The binder covers a largely helical face of 4a-hydroxytetrahydrobiopterin dehydratase from Saccharomycetaceae, together with the loop at the enzyme's N-terminus. Aromatic and aliphatic side chains mingle there with polar and charged ones. The binder, a 94-residue miniprotein, meets this surface mainly through its first and third helices.

Target sequence: MFNKIVKSEAERVSAADLQKALKQLKGWTHDNSRLVREVAFKDYQLTWAFLTQVAMRSHLWGHHPLITTSYTSVRLELQTHDLEMSPGVSNIDVKLAKQIEKYISQHQ

Starting binder: DEEEEAIDELIDRLGEIFKELLKEAEEVTSPEELEDLLQRFFNRVVAEIKKLNLKKFIAEEFAEHFSILLKAQFGVDLEVDDDDGYNIKFKVNQ

Folding the sequences together gives this model.
């Protein structure tokens, strides 16, 4: 049933709205049409507490980041592939980035 | 809404519970200790789910998701019972 929560239709974020979002999302950058966050945690347990939260939230929303992790370092890349014309940053990517930042703050 | 807030709270709680599991697992010295730890941990997850009075299908999704995390971390195959008990059956494939 949760896999069947209807996704909101993704909409590309305008350049102005993206800049506004980035001012609120300290530590996130816009690179190659993706939102990017790199973070390190104090230990492995905190890293996997964070990754557990991201995994569950992403699954419930039906939108998944690219996650690269090595020990206590994590890199997240968010992009929406099925936008008109080309992949890019959508409102869903910004929403997920805000949630991820909450989880980061809980473990720093 | 109230259900979305409960889901947010559960996600936060599960992150903490998983951190505690990984910490306790560092002290495990036998397969029997690991099985006991995982059973206690899963029972705690189920209790948290029931505490929030989530709809059954939502609770089942969380339990199934968590079994996948346990398999990834510890290499155990878990059978998730989808009745009220949420009993863990352990098959050690390693």
């Amino acid at each position: 049933m949760f896999n069947k929560i209807v996704k909101s239709e993704a909409e590309r974020v305008s350049a102005a709205d993206l800049q506004k979002a980035l001012k609120q999302l300290k530590g996130w950058t816009h690179d190659n049409s993706r939102l990017v966050r790199e973070v390190a945690f104090k230990d492995y347990q905190l890293t996997w507490a964070f990754l557990t939260q991201v995994a569950m939230r992403s699954h419930l929303w039906g939108h998944h980041p690219l996650i690269t992790t090595s020990y206590t370092s994590v890199r997240l890349e968010l992009q929406t592939h099925d936008l008109e014309m080309s992949p890019g940053v959508s409102n869903i990517d910004v929403k997920l980035a805000k949630q991820i930042e909450k989880y980061i703050s809980q473990h720093q | 809404d109230e259900e979305e807030e409960a889901i947010d709270e559960l996600i936060d709680r599960l992150g903490e519970i998983f951190k505690e599991l990984l910490k306790e697992a560092e002290e495990v010295t036998s397969p029997e200790e690991l099985e006991d730890l995982l059973q206690r941990f899963f029972n705690r997850v189920v209790a948290e789910i029931k505490k929030l009075n989530l709809k059954k299908f939502i609770a089942e999704e969380f339990a199934e998701h968590f079994s996948i995390l346990l398999k990834a971390q510890f290499g155990v195959d878990l059978e998730v019972d989808d009745d009220d008990g949420y009993n863990i059956k352990f098959k050690v494939n390693q």

Every structure here is modelled, and every verdict on binding is a prediction drawn from the modelled interface, not a measurement. Each round makes mutations in the best binder so far, called the parent, and compares the result with it.

## Round 1: positions 26 and 73

Problem: Is changing glutamate 26 to lysine and glutamine 73 to glutamate likely to harm binding? Glu26, on the first helix, hydrogen-bonds to target Gln45. Gln73, on the third, grazes target Tyr44 and Trp48.

Solution: No, the predicted effect is neutral, and the parent stays. Lys26 only brushes Gln45, while Glu73 hydrogen-bonds to Tyr44 and rests against both aromatic rings. A loss and a gain may cancel, or neither may matter much.

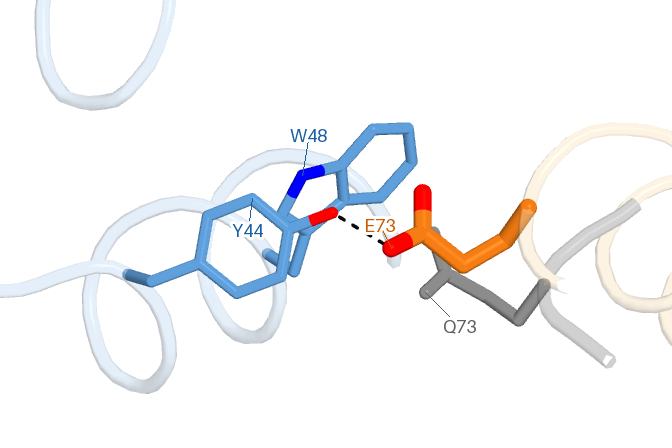
Glutamine 73 to glutamate beside target Tyr44 and Trp48, with the old side chain gray, the new one orange and target residues blue. In every panel, a dashed line is a polar contact in that particular model; some don't hold up in repeat predictions, and the text doesn't count them.

## Round 2: positions 57 and 73

Problem: What is the expected outcome of phenylalanine 57 to leucine with glutamine 73 to asparagine? Phe57, on the third helix, lies against target Phe2, and Gln73 skims target Tyr44 and Trp48.

Solution: Binding is probably unchanged, so the parent stands. Leu57 loses steady contact, while Asn73 hydrogen-bonds to Tyr44 and leans on Trp48. The contact with Phe2 seems dispensable, unless Asn73 compensates.

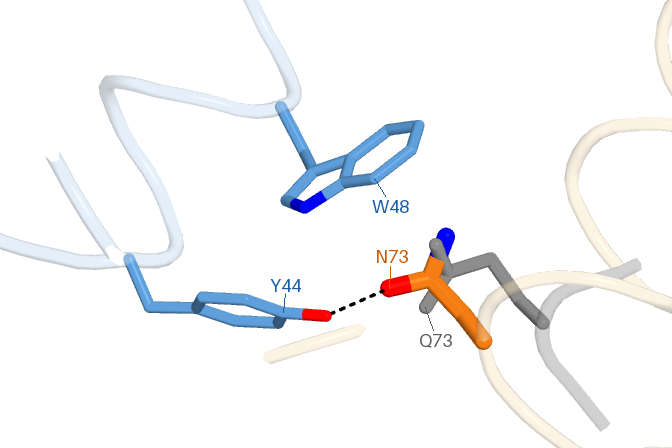
Glutamine 73 to asparagine, with target Tyr44 and Trp48.

## Round 3: positions 12 and 55

Problem: Imagine the parent with aspartate 12 to asparagine and lysine 55 to arginine. How would its affinity compare? Asp12, on the first helix, hydrogen-bonds to target Gln53 and Gln106 and forms a salt bridge with target Lys102. Lys55, in a loop, makes no lasting contact.

Solution: Predicted affinity is higher, and this becomes the parent. Asn12 keeps only the bond to Gln53, and Arg55 brushes target Phe2. Elsewhere, binder Phe18 and Lys19 gain packing, and binder His65 hydrogen-bonds to the backbone of target Ala55. The mutated residues' own contacts do not explain the gain, which may reflect better overall seating.

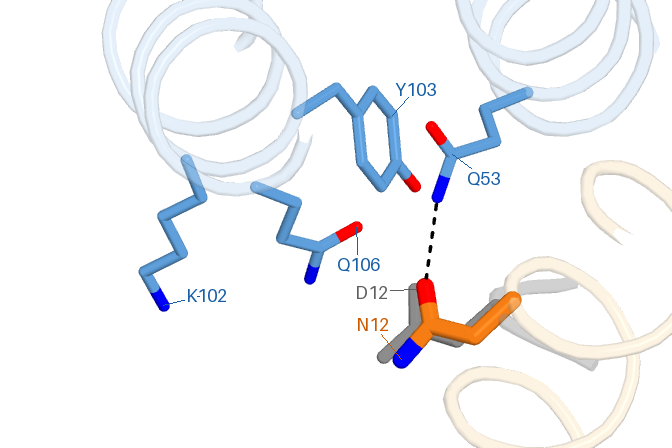
Aspartate 12 to asparagine, with target Gln53, Lys102, Tyr103 and Gln106.

## Round 4: positions 3 and 8

Problem: If we change glutamate 3 to alanine and aspartate 8 to glutamate, does binding suffer? Early in the first helix, Glu3 grazes target Phe2, and Asp8 forms a salt bridge with target Arg57.

Solution: Yes, binding is predicted to suffer, and both are dropped. Ala3 grazes target Met1. Glu8 keeps the bridge and adds hydrogen bonds to target Gln99 and Tyr103, but binder His65 loses its bond to target Ala55. The longer acid may shift the binder, so added contacts need not mean progress.

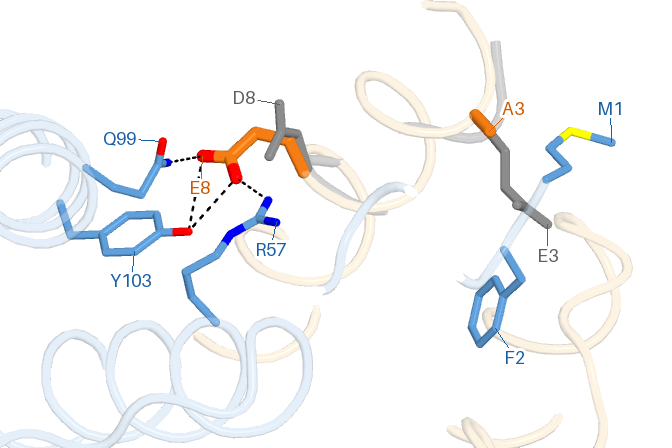
Aspartate 8 to glutamate and glutamate 3 to alanine, with target Met1, Phe2, Arg57, Gln99 and Tyr103.

## Round 5: positions 15 and 19

Problem: Are glycine 15 to leucine and lysine 19 to asparagine likely to be harmful? Midway along the first helix, Gly15 lightly touches target Ala49, Thr52 and Gln53. Lys19 lies across target Gln45, Leu46 and Ala49.

Solution: Yes, likely very harmful, and the parent stays. The model cannot place this binder reliably. Glycine lets helices approach closely, so leucine may wedge them apart, although losing lysine's long chain could also contribute.

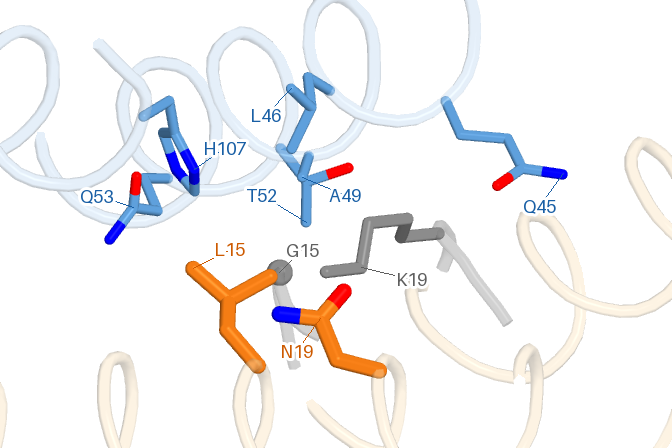
Glycine 15 to leucine and lysine 19 to asparagine, with target Gln45, Leu46, Ala49, Thr52, Gln53 and His107.

## Round 6: positions 4 and 14

Problem: What should we expect from glutamate 4 to lysine and leucine 14 to glutamine? On the first helix, Glu4 pairs with target Arg57 and hydrogen-bonds to target Asn3, while Leu14 rests on target Met56.

Solution: Binding is probably diminished, and neither is kept. Lys4 has no stable partner, Gln14 shifts to target Thr52, and binder Leu22 leaves target Trp48. Reversing the charge near an arginine and making a hydrophobic contact polar are both plausible costs.

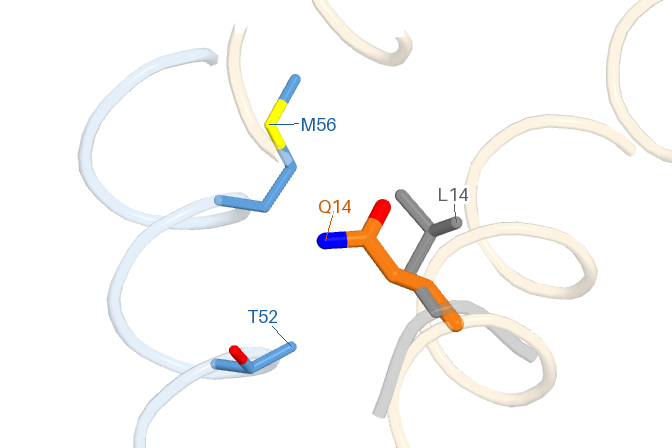
Leucine 14 to glutamine, with target Thr52 and Met56.

## Round 7: positions 4 and 22

Problem: Picture a binder differing only by glutamate 4 to tyrosine and leucine 22 to valine. How does its affinity compare? Glu4 engages target Asn3 and Arg57. Leu22, farther along the same helix, nestles against target Tyr44, Gln45 and Trp48.

Solution: Predicted affinity is lower, so the parent remains. Tyr4 settles on target Ile5 and Val6 with no salt bridge, and the shorter Val22 misses Trp48. Either loss could account for the decline.

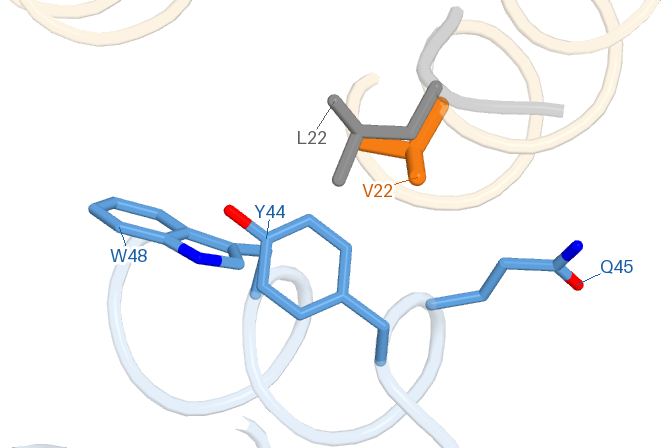
Leucine 22 to valine, with target Tyr44, Gln45 and Trp48.

## Round 8: positions 7 and 55

Problem: Would binding suffer with isoleucine 7 to methionine and arginine 55 to tyrosine? Ile7, on the first helix, sits against target Phe2, which Arg55 also brushes.

Solution: Yes, predicted binding suffers badly, and both are discarded. Met7 merely skims target Asn3 and Arg57, Tyr55 holds no steady contact, and binder Glu4 loses its salt bridge. With both residues off Phe2, this end of the interface may loosen.

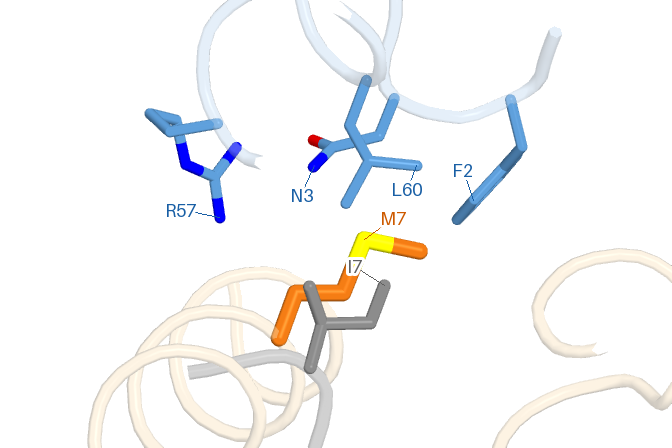
Isoleucine 7 to methionine, with target Phe2, Asn3, Arg57 and Leu60.

## Round 9: positions 8 and 22

Problem: Is harm likely from aspartate 8 to asparagine and leucine 22 to phenylalanine? Asp8 pairs with target Arg57, and Leu22 fits against target Tyr44, Gln45 and Trp48.

Solution: Yes, the predicted harm is large, and the parent is retained. Asn8 hydrogen-bonds to Arg57 but offers no charge. Phe22 keeps Gln45 and Trp48 but loses Tyr44, as does the hydrogen bond from binder Gln73. A weaker polar link and an ill-fitting ring may both contribute.

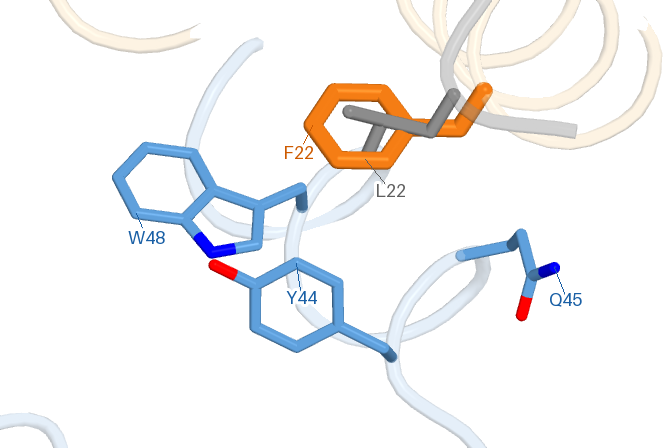
Leucine 22 to phenylalanine, with target Tyr44, Gln45 and Trp48.

## Round 10: positions 15 and 22

Problem: What outcome is expected for glycine 15 to glutamine and leucine 22 to asparagine? Gly15 lies close to target Ala49, Thr52 and Gln53, and Leu22 meets target Tyr44, Gln45 and Trp48.

Solution: Binding is probably greatly diminished, and neither carries forward. No dependable binding arrangement emerges. Position 15 may lack room for polar and hydrophobic bulk alike, though asparagine is also a poor substitute for leucine against aromatic rings.

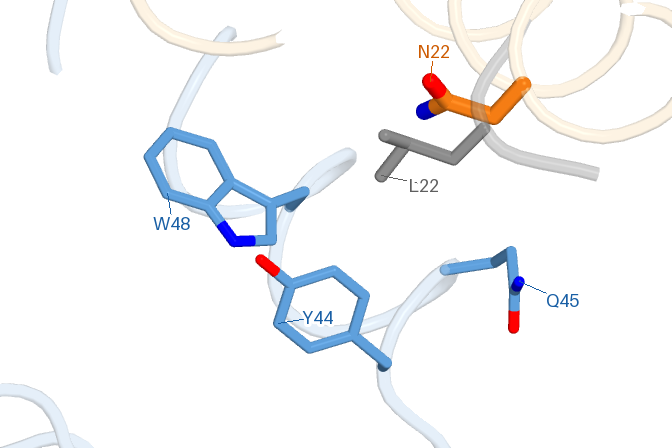
Leucine 22 to asparagine, with target Tyr44, Gln45 and Trp48.

## Round 11: positions 19 and 26

Problem: Suppose the only differences are lysine 19 to valine and glutamate 26 to leucine. How would affinity compare? Lys19 spans target Gln45, Leu46 and Ala49, and Glu26 hydrogen-bonds to that same glutamine.

Solution: Predicted affinity is far lower, and the parent holds. Val19 reaches only Gln45, which Leu26 just grazes, and binder Ile11 slips off target Met56. Round 1 tolerates losing the Glu26 bond, so suspicion leans toward the short, branched valine, without proof.

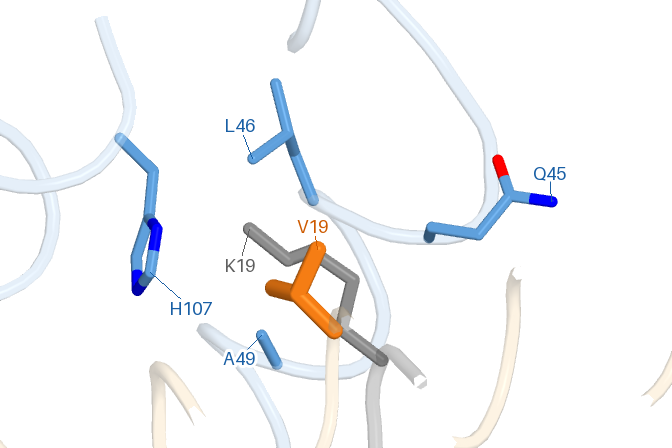
Lysine 19 to valine, with target Gln45, Leu46, Ala49 and His107.

## Round 12: positions 4 and 69

Problem: Does binding suffer if we change glutamate 4 to aspartate and leucine 69 to valine? Glu4 reaches target Asn3 and Arg57, while Leu69, on the third helix, presses on target Thr52.

Solution: Yes, it is predicted to weaken, and both are dropped. Asp4 keeps its charge but forms no salt bridge, and Val69 scarcely meets Thr52. Each side chain is a carbon shorter, suggesting that reach matters as well as chemistry.

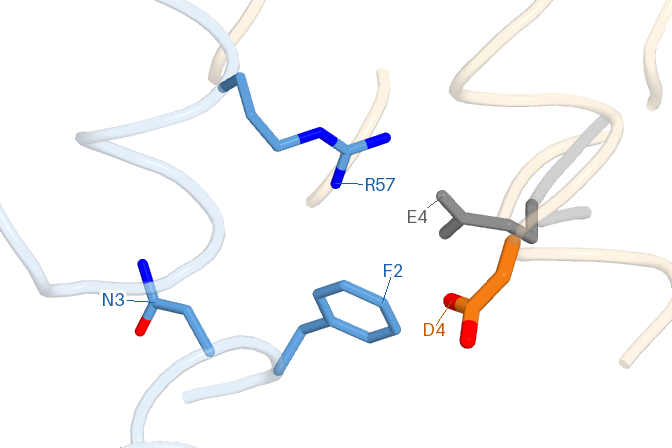
Glutamate 4 to aspartate, with target Phe2, Asn3 and Arg57.

## Round 13: positions 11 and 61

Problem: Are isoleucine 11 to glutamate and glutamate 61 to serine likely to hurt? Ile11, on the first helix, sits among target Gln53, Met56, Arg57 and Tyr103. Glu61, on the third, lies against target His59 and hydrogen-bonds to it.

Solution: Yes, they are likely harmful, and the parent stays. Glu11 gains a salt bridge to Arg57 and a hydrogen bond to Tyr103 but leaves Gln53 and Met56. Ser61 only grazes His59 and target Leu60. The new polar links apparently cannot repay the lost contacts.

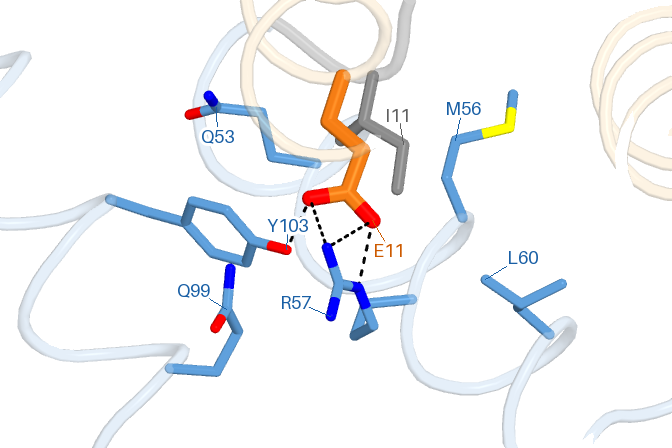
Isoleucine 11 to glutamate, with target Gln53, Met56, Arg57, Leu60, Gln99 and Tyr103.

## Round 14: positions 18 and 73

Problem: What is the expected result of phenylalanine 18 to methionine and glutamine 73 to alanine? Phe18, on the first helix, contacts target Trp48 and Thr52. In this parent, Gln73 rests on target Tyr44 and hydrogen-bonds to it.

Solution: Binding is probably improved, and this becomes the parent. Met18 and Ala73 both lie against Trp48, and binder Phe66 now meets Thr52. Slimmer nonpolar side chains may let the helices settle around the tryptophan, though the credit cannot be divided.

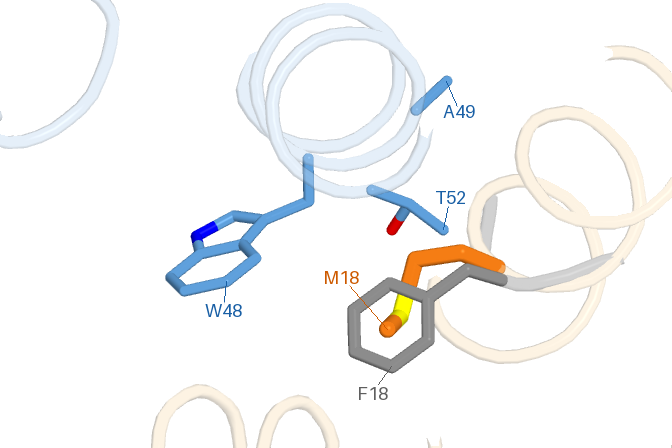
Phenylalanine 18 to methionine, with target Trp48, Ala49 and Thr52.

## Round 15: positions 8 and 26

Problem: Imagine this parent with aspartate 8 to tyrosine and glutamate 26 to lysine. How would affinity compare? Asp8 bridges to target Arg57, and Glu26 hydrogen-bonds to target Gln45.

Solution: Predicted affinity is much lower, so neither is kept. Tyr8 trades the bridge for packing on target Gln99, Lys102 and Tyr103 and a hydrogen bond to target Gln106. Lys26 brushes Gln45. Since Lys26 also appears in the neutral round 1, losing Asp8 is the likelier cause.

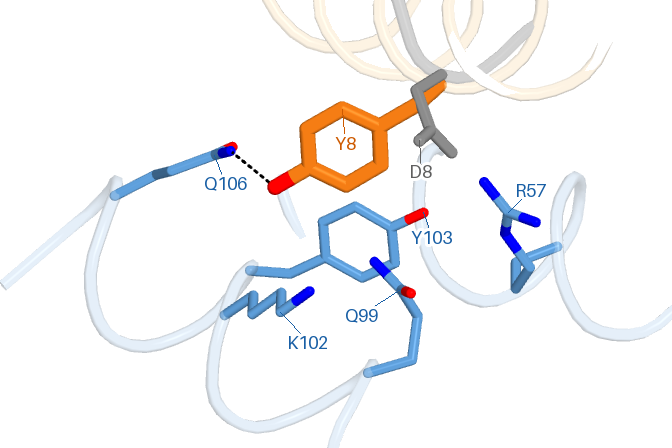
Aspartate 8 to tyrosine, with target Arg57, Gln99, Lys102, Tyr103 and Gln106.

## Round 16: positions 11 and 18

Problem: With isoleucine 11 to lysine and methionine 18 to aspartate, would binding suffer? Ile11 contacts target Gln53, Met56, Arg57 and Tyr103, and Met18 lies on target Trp48.

Solution: Yes, severely in the prediction, and the parent remains. The binder's placement becomes uncertain. Both mutations put charges where hydrophobic side chains sat, which probably makes burial costly, and Lys11 may also repel Arg57.

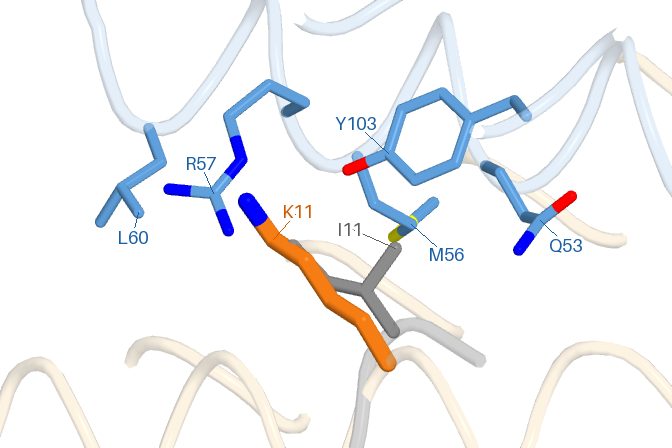
Isoleucine 11 to lysine, laid onto the parent's pose, with target Gln53, Met56, Arg57, Leu60 and Tyr103.

## Round 17: positions 65 and 72

Problem: Are histidine 65 to aspartate and alanine 72 to isoleucine likely to be harmful? On the third helix, His65 lies against target Ala55, Met56 and His59, and Ala72 grazes target Trp48.

Solution: No, they are likely beneficial, and both are kept. Asp65 stays against Met56 and His59 and hydrogen-bonds to the latter, while Ile72 packs onto Trp48. An acceptor for the histidine and more hydrophobic cover for the tryptophan could each help.

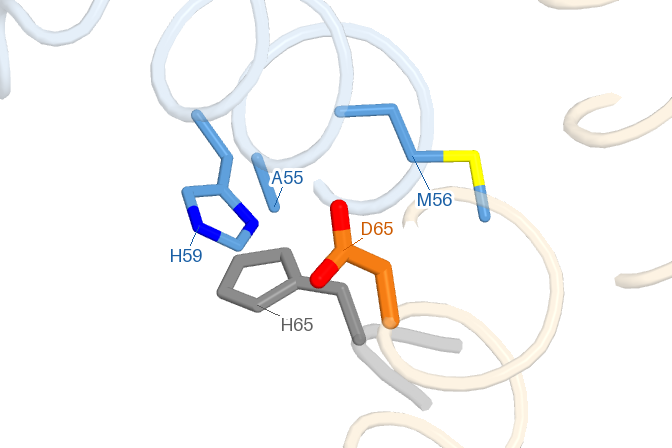
Histidine 65 to aspartate, with target Ala55, Met56 and His59.

## What the target wants

The best design is that of round 17, which also carries the mutations of rounds 3 and 14. Its interface is modelled with confidence, and it is predicted to bind far better than the starting binder.

Final binder: DEEEEAIDELINRLGEIMKELLKEAEEVTSPEELEDLLQRFFNRVVAEIKKLNLRKFIAEEFAEDFSILLKIAFGVDLEVDDDDGYNIKFKVNQ

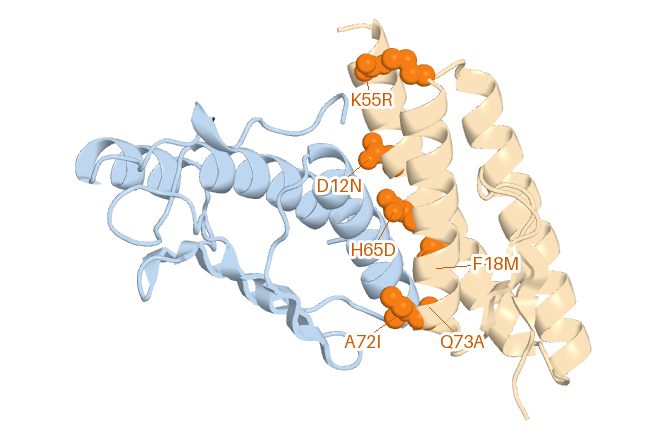
The final complex, with the target pale blue, the binder pale orange and side chains that differ from the start as orange spheres.

Because the mutations come in pairs, each single-position preference is an inference. The predictions favor nonpolar cover for target Trp48, supplied by binder Met18, Leu22, Ile72 and Ala73. Beside it, binder Ile11, Leu14, Phe62, Phe66 and Leu69 cover the patch around target Thr52 and Met56. They also favor glycine at binder position 15, where room seems scarce, and the long lysine at 19.

Around this core, the predictions favor acids of the right length facing target Arg57: glutamate at binder position 4 and aspartate at 8. In the best model, binder Glu61 and Asp65 meet target His59, binder Asn12 hydrogen-bonds to target Gln53 and Gln106, and binder Arg55 engages target Phe2 and Asn3.

The predictions argue against bulk at binder position 15, charge at 11 or 18, resizing Leu22, shortening Lys19 or Leu69, and trading the salt bridges to target Arg57 for other contacts.